The target is a DUF5615 domain-containing protein from Cyanobacteriota.

Target sequence: MRILFDQGTPAPLRRSLTAHVVSTAYEQGWSTVTNGDLIRLAEQQGFELLITTDTNLRYQQNLQERTIAILVLSTTSWPRIRAAADQVVEVVADLSAGDYCELRIP

Starting binder: SRRELRRIIRIIERVFRRRVRDVDDFVYFAQLMLNYALPLFREFGIIDSDFSDEELEDLIDRVISFAIRSVGEDVEDFIRDYIRELRRVRRRR

Predicted complex (target, then binder):
Amino acid sequence: MRILFDQGTPAPLRRSLTAHVVSTAYEQGWSTVTNGDLIRLAEQQGFELLITTDTNLRYQQNLQERTIAILVLSTTSWPRIRAAADQVVEVVADLSAGDYCELRIP
Amino acid sequence: SRRELRRIIRIIERVFRRRVRDVDDFVYFAQLMLNYALPLFREFGIIDSDFSDEELEDLIDRVISFAIRSVGEDVEDFIRDYIRELRRVRRRR
């Protein structure tokens, strides 16, 4: 999959997702883009999955008729995300187009 | 101000030149500076303060050293606590 990390998703998580092509909002020049605009840009550029740490996304966005999958991580903490990296990999492997999933990172 | 912000960005770049080892670390350090350090520097008045270039360089270098060494600890909490400690020390001068 072509995967986009939003600005809050720690770039080193990419090391665990080697089966995919991962880009970050920072590398795209989208560091300050809001999540609504980010989803639109991501679809325009052919990304298939957005990984985000915005836990309020479902309240801020009306996500009808999108094709990009979305995975929400419950924290921005790289140490906590790193400890759960195998679970992130498993969830990503099971995602399909248009899916919305929230993953709680302990 | 814009002038003080540019000064701080130059200091960040100096620290990056010493610390960059690969692209994921570079992007992670950039994420830390943009998401947490710069907003907290503004919140606590660091950007327009009378801190020396050396003091600012030490602050940024400690943030990155913490992020590299820490396992299980939150880098945002570290930055917040360290800024509070620096301001406490300066008030005693």
């Amino acid at each position: 999959m072509r995967i986009l990390f939003d600005q809050g998703t720690p770039a080193p998580l990419r090391r665990s997702l080697t089966a995919h092509v991962v880009s970050t909002a920072y590398e795209q020049g989208w560091s300050t883009v809001t999540n609504g605009d980010l989803i639109r840009l991501a679809e325009q550029q052919g990304f298939e999955l957005l990984i985000t740490t915005d836990t309020n996304l479902r309240y801020q966005q009306n996500l009808q008729e999108r094709t990009i999958a979305i995975l929400v991580l419950s924290t921005t903490s790289w140490p906590r995300i790193r400890a759960a990296a195998d679970q992130v990999v498993e969830v990503v492997a099971d995602l399909s187009a248009g899916d919305y999933c929230e993953l709680r990172i302990p | 101000s814009r002038r003080e912000l540019r000064r701080i960005i130059r200091i960040i770049e100096r620290v990056f030149r010493r610390r960059v080892r690969d692209v994921d670390d570079f992007v992670y350090f950039a994420q830390l500076m943009l998401n947490y350090a710069l907003p907290l520097f503004r919140e606590f008045g660091i950007i327009d303060s009378d801190f020396s270039d050396e003091e600012l360089e030490d602050l940024i270098d400690r943030v990155i050293s913490f992020a590299i060494r820490s396992v299980g600890e939150d880098v945002e909490d570290f930055i917040r606590d360290y800024i509070r400690e620096l301001r406490r020390v300066r008030r005693r001068r």

All structures and all shifts in binding described here come from computation, not from measurement.

The first mutant is Q31W/V71F. In the starting binder, Gln31 on helix 2 hydrogen-bonds to the backbone of target Thr9 and Ala11, while Val71 on helix 3 grazes target Pro79 and Arg82. With Q31W/V71F in place, the binder is predicted to fall far short of this parent, and it finds no dependable position on the target. A bulky indole probably cannot replace an amide that both donates and accepts hydrogen bonds, although V71F may share the blame.

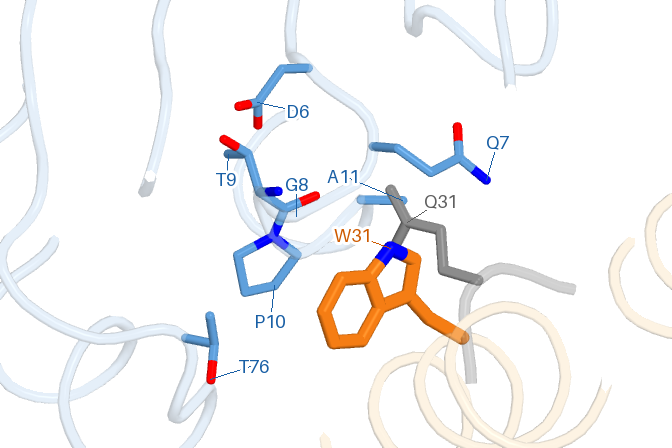
Q31W beside target Thr9 and Ala11, with the old side chain in gray, the new one in orange and target residues in blue. Dashes in these pictures mark polar contacts in a single prediction; some don't hold up in repeat predictions, and the text doesn't count them.

V27M/N35S alters helix 2, where Val27 rests against target Ala11, Thr24, Tyr26 and Glu27, and Asn35 hydrogen-bonds to the side chain and backbone of target Gln7. With these changes, the modelled binder appears to bind far less tightly, and its placement is uncertain. Methionine may be too long for the valine's niche, or serine too short to reach the glutamine.

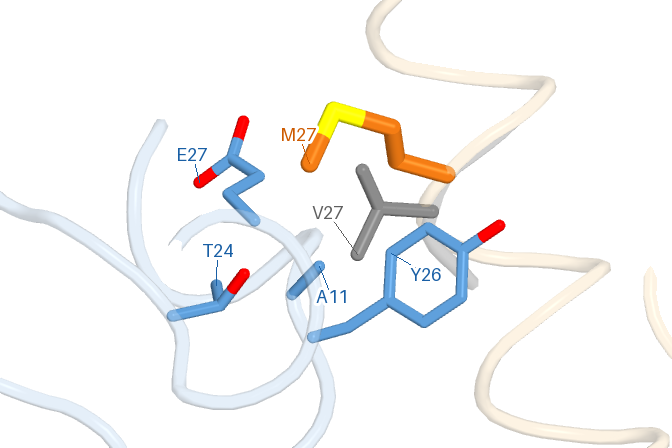
V27M, laid onto the parent's pose, among target Ala11, Thr24, Tyr26 and Glu27.

Q31W/E73K replaces the backbone-binding Gln31 along with Glu73, a binder loop residue that brushes target Pro79. When binding is computed, the pair hurts it severely, and no reliable complex forms. Both mutants with Trp31 fare alike, which casts suspicion on the tryptophan without isolating it.

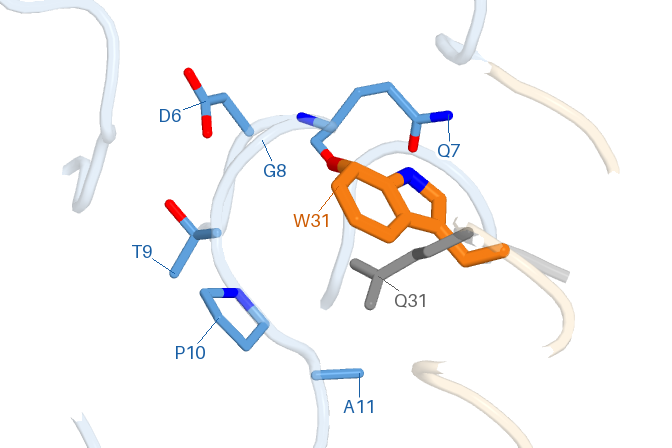
Q31W beside the target stretch from Asp6 to Ala11.

Q31H/G72M puts a smaller ring in place of Gln31 and adds a side chain at loop residue Gly72, which lies at the edge of target Pro79. Predicted affinity drops sharply relative to the parent, with no settled binding mode. Histidine can hydrogen-bond, but perhaps not with glutamine's reach and geometry; the loop may also miss its flexible glycine.

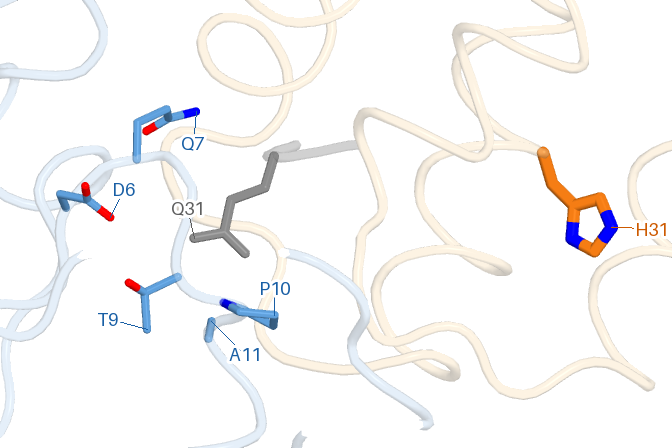
Q31H, overlaid on the parent's pose, near target Thr9, Pro10 and Ala11.

In D22Y/Y28T, the residues replaced are Asp22, a loop residue salt-bridged to target Arg15, and Tyr28, which lies on helix 2 against target Pro10, Pro12 and Trp78. Owing to these changes, the computed interaction is badly undermined, leaving the new contacts unresolved. Proline and tryptophan rings make good partners for an aromatic side chain, so lost packing is a plausible cause, as is the lost charge pair.

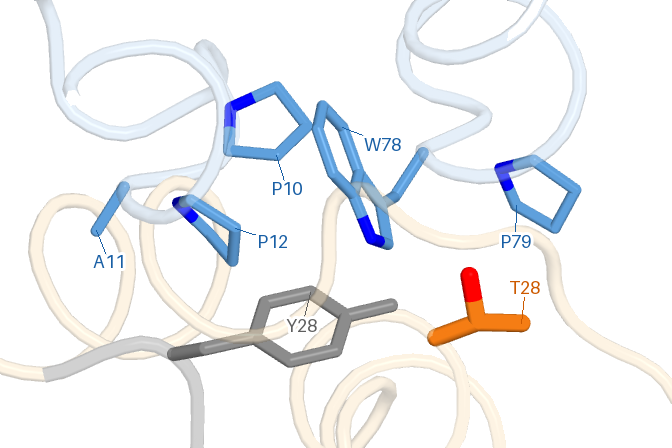
Y28T, superposed on the parent's pose, with target Pro10, Pro12 and Trp78.

S70D/E73K concerns the rim, where Ser70 of helix 3 just meets target Arg82 and Glu73 skims target Pro79. Introducing the pair greatly lowers predicted affinity, and the starting binder remains the parent. The mutant cannot be placed reliably, a result that such faint original contacts do not explain.

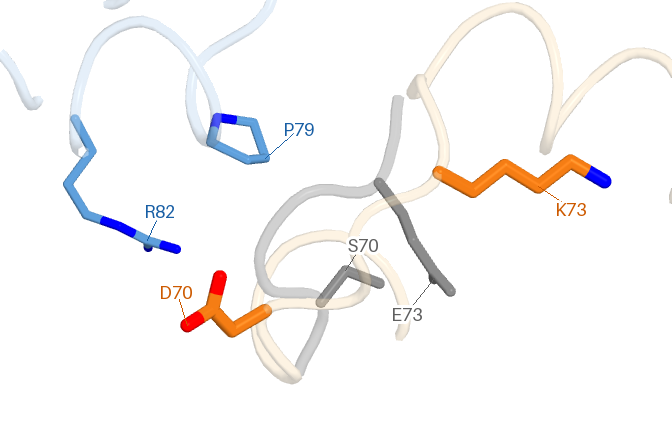
S70D/E73K, laid onto the parent's pose, near target Pro79 and Arg82.

E73R/Y82V changes the same glutamate beside target Pro79, together with binder Tyr82 on helix 4, which has no lasting contact with the target. With both in place, the binder is predicted to outperform the parent, and it becomes the new parent. Arg73 still only brushes the proline and Val82 makes no steady contact, but binder Asp74 gains a hydrogen bond to target Ser77. A small adjustment of the loop or of helix packing may be responsible, and neither change can be credited alone.

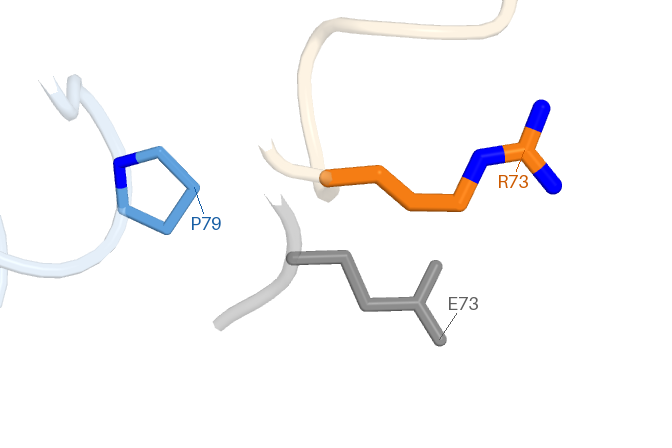
E73R next to target Pro79.

D24L/R73E returns the lightly touching Arg73 to glutamate and replaces Asp24 of helix 2, which forms salt bridges with target Arg14 and Arg15 and leans on the latter. With these changes, the binder is expected to hold the target far more loosely, and no clear pose emerges. Leucine offers the arginines no countercharge, which seems the likelier source of trouble.

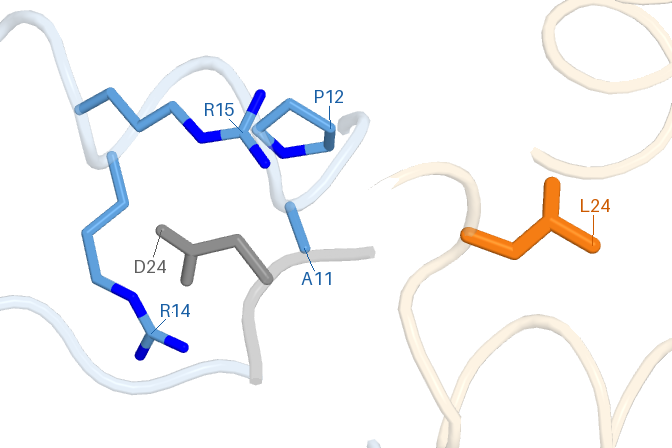
D24L, overlaid on the parent's pose, beside target Arg14 and Arg15.

D24N/F26Y swaps the same salt-bridging aspartate for its amide and adds a hydroxyl to binder Phe26, a helix 2 residue packed against target Tyr26. Evaluated by computation, the pair does great harm to binding and leaves the complex ill defined. Asparagine keeps the size of aspartate, so the result fits a need for negative charge at position 24, although the added hydroxyl may carry its own cost.

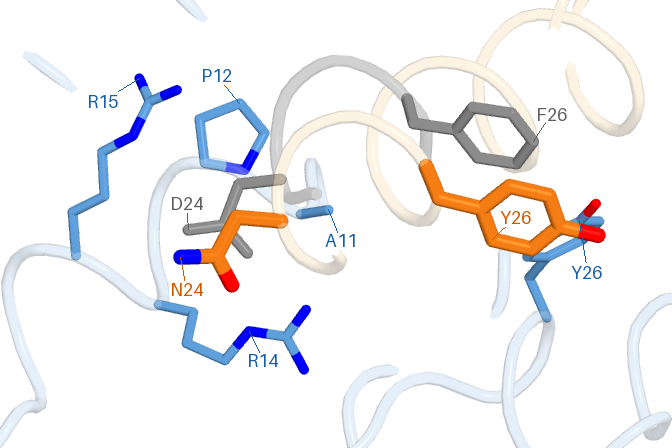
D24N/F26Y, superposed on the parent's pose, with target Arg14, Arg15 and Tyr26.

Q31S/N35T exchanges the binder amides that bond to target Gln7, Thr9 and Ala11 for hydroxyl groups. Computed affinity decreases steeply against the parent, and the binder has no well-defined seat. Both new side chains are polar, but they are probably too short to satisfy the target's exposed backbone.

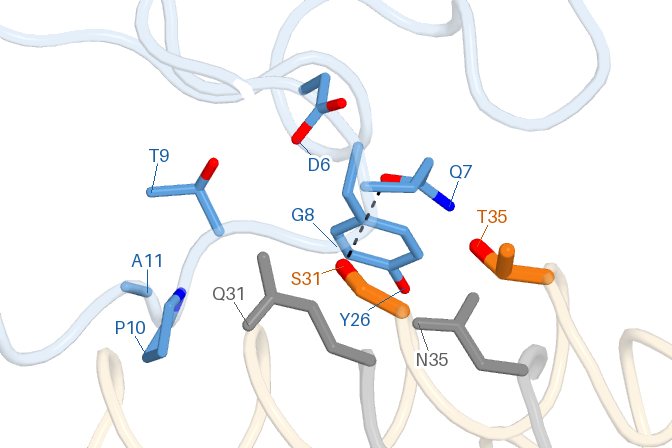
Q31S/N35T near target Gln7, Thr9 and Ala11.

F26Y/Q31M alters the ring that meets target Tyr26 and the glutamine that bonds to the target backbone. As a result, the predicted interaction is severely weakened, with no trustworthy pose. Methionine is about as long as glutamine but lacks its amide, suggesting that filling the space is not enough. F26Y again prevents a clean attribution.

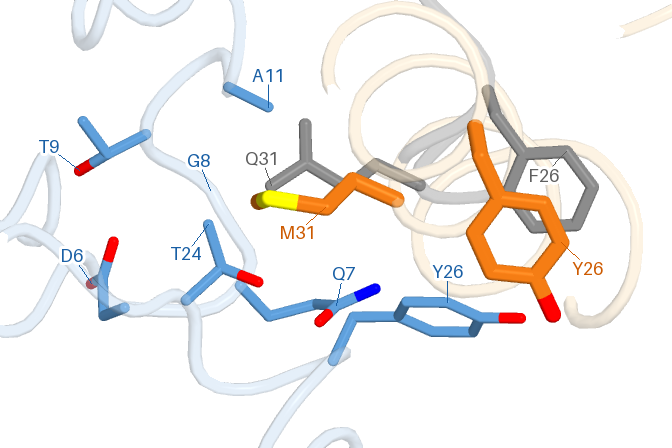
F26Y/Q31M, laid onto the parent's pose, with target Thr9, Ala11 and Tyr26.

F16L/R73E combines a change at Phe16 on helix 1, which makes no steady target contact, with reversion of Arg73 at the fringe of target Pro79. Introducing the pair raises predicted affinity, and this mutant becomes the parent. Glu73 now packs against the proline, Leu16 has no regular target partner, and the bond from binder Asp74 to target Ser77 disappears. These contacts do not readily explain the gain. Arginine at 73 is evidently dispensable, and leucine may act through the binder's own fold.

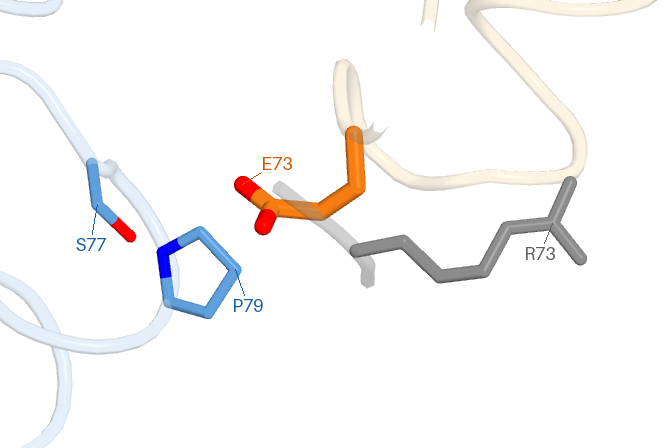
R73E beside target Ser77 and Pro79.

V23K/V27I lies near the start of helix 2, where Val23 scarcely reaches target Arg14 and Glu27, and Val27 sits among target Ala11, Thr24, Tyr26 and Glu27. With these changes, the modelled binder appears to bind more tightly, and both are carried forward. Lys23 forms a salt bridge with target Glu27, though it also approaches the like-charged Arg14, and binder Asp24 no longer packs against target Arg15. Ile27 keeps all of the valine's partners. The new charge pair, a fuller fit from the larger β-branched side chain, or both may account for the gain.

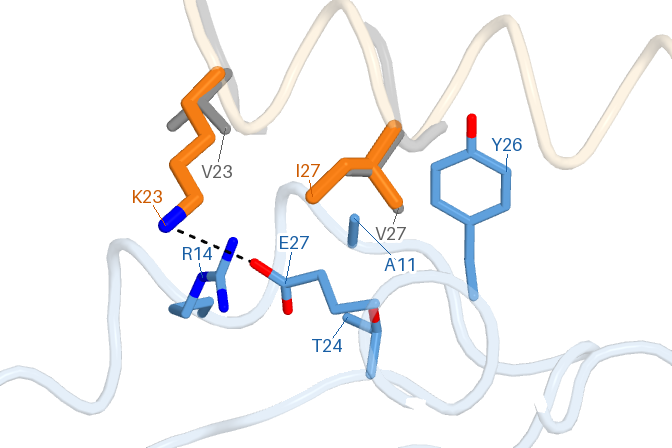
V23K/V27I among target Ala11, Arg14, Thr24, Tyr26 and Glu27.

D22N/Y28R neutralizes the aspartate paired with target Arg15 and replaces the tyrosine lying on target Pro10, Pro12 and Trp78. With the pair in place, the binder is predicted to perform far below the parent, and its orientation is uncertain. Arginine is probably a poor substitute on this ring-lined surface, and both changes make the binder more positive near the target's arginines.

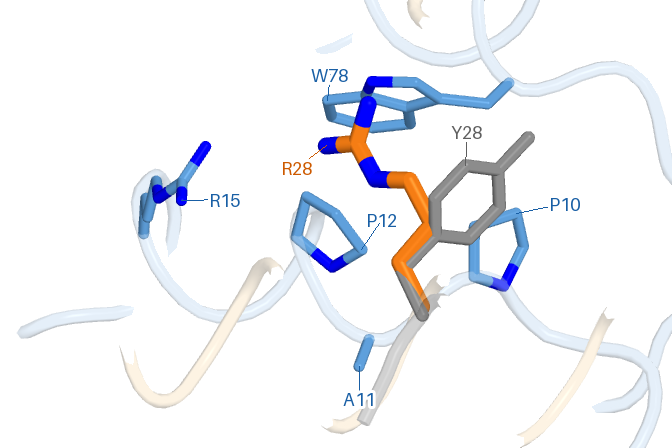
Y28R, overlaid on the parent's pose, near target Pro10, Pro12, Arg15 and Trp78.

I27Y/E73I changes Ile27, nestled against target Ala11, Thr24, Tyr26 and Glu27, and Glu73, which in this parent only grazes target Pro79. With these changes, the binder is expected to bind much less tightly, and no convincing complex results. Tyrosine may overfill a niche suited to valine or isoleucine, though the loop change could contribute.

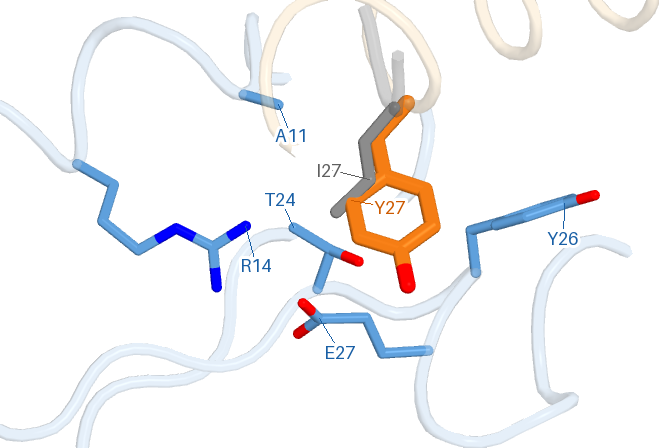
I27Y among target Ala11, Thr24, Tyr26 and Glu27.

I27E/E73K puts a charge in that same niche and reverses the one beside target Pro79. Relative to the parent, predicted affinity falls greatly, and the binder shifts on the target. Binder Glu27 now contacts target Ala11 and Pro12 and pairs with Arg14 and Arg15, while Lys73 has no steady contact. Binder Asp22 trades target Arg15 for Arg82, Asp24 moves onto target Pro12 and Trp78, and Glu13 loses a hydrogen bond to target Tyr26. The carboxylate seems to draw the helix out of register, and the new salt bridges apparently fail to repay the lost fit.

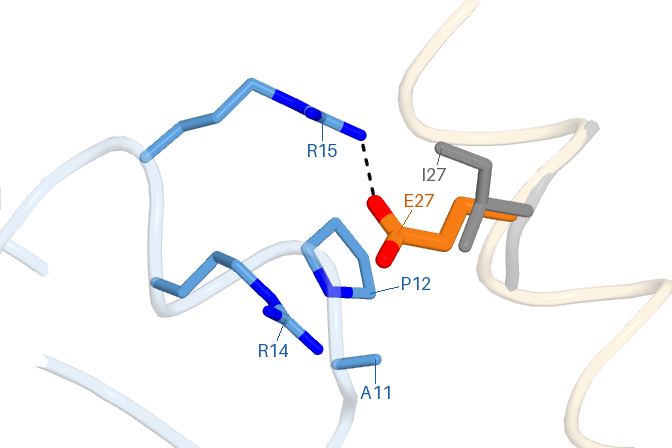
I27E, with the parent laid onto the new pose, beside target Ala11, Pro12, Arg14 and Arg15.

Y28S/G72L removes the ring that covers target Pro10, Pro12 and Trp78 and enlarges the glycine at the margin of target Pro79. Because of these changes, the computed interaction is deeply undermined, with no dependable pose, and the parent is retained. Serine, like threonine and arginine, presumably cannot reproduce the aromatic packing, although each comes with a second change.

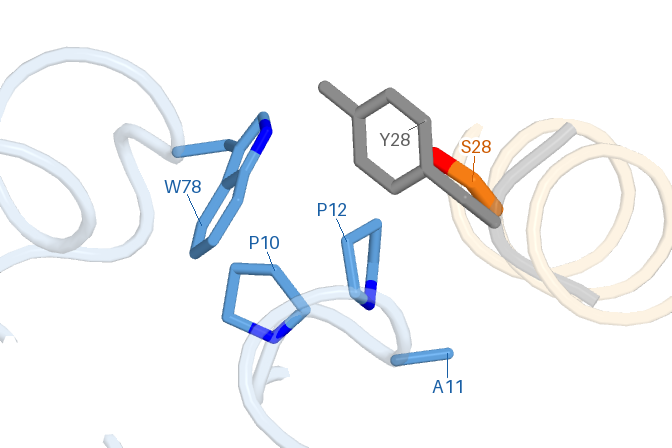
Y28S with target Pro10, Pro12 and Trp78.

The best design overall carries F16L/V23K/V27I/Y82V, with position 73 back at glutamate, and is predicted to bind far better than the starting binder.

Final binder: SRRELRRIIRIIERVLRRRVRDKDDFIYFAQLMLNYALPLFREFGIIDSDFSDEELEDLIDRVISFAIRSVGEDVEDFIRDVIRELRRVRRRR

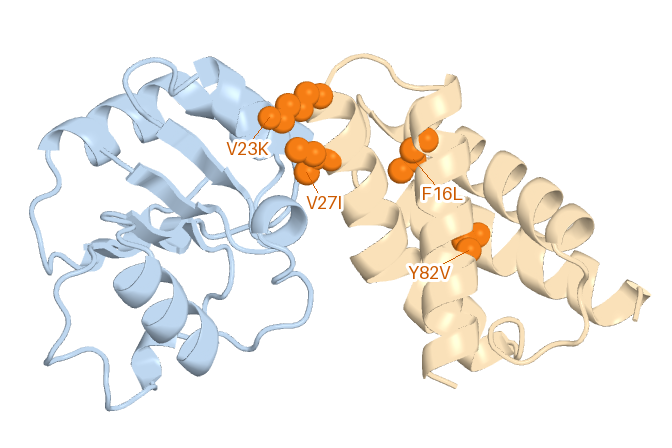
The final complex, with the target in pale blue, the binder in pale orange and side chains that differ from the start as orange spheres.

For this target, the predictions favor an interface carried by binder helix 2 and the loop just before it, though the paired changes make each positional preference an inference. Acidic residues at binder positions 22, 24 and 25 meet target Arg15, with Asp24 also reaching Arg14, and a lysine at 23 pairs with target Glu27. A compact, branched hydrophobic side chain suits position 27, and an aromatic ring at 28 covers target Pro10, Pro12 and Trp78. Binder Phe26, Ala30 and Leu34 pack around target Tyr26, while the amides of Gln31 and Asn35 bond to the target backbone at Gln7, Thr9 and Ala11. At the edges of the final model, binder Glu13 hydrogen-bonds to target Tyr26, and Asp74 again reaches target Ser77.

The predictions disfavor mutants that neutralize binder Asp22 or Asp24, replace Gln31 or Asn35, remove the ring at 28, add a hydroxyl at 26, or put a long, bulky or charged residue at 27. Positions 70 to 72 also call for caution despite their light contacts. The favored designs preserve the central charge pairs, packing and backbone hydrogen bonds, and have smaller aliphatic residues at binder positions 16 and 82, outside the interface.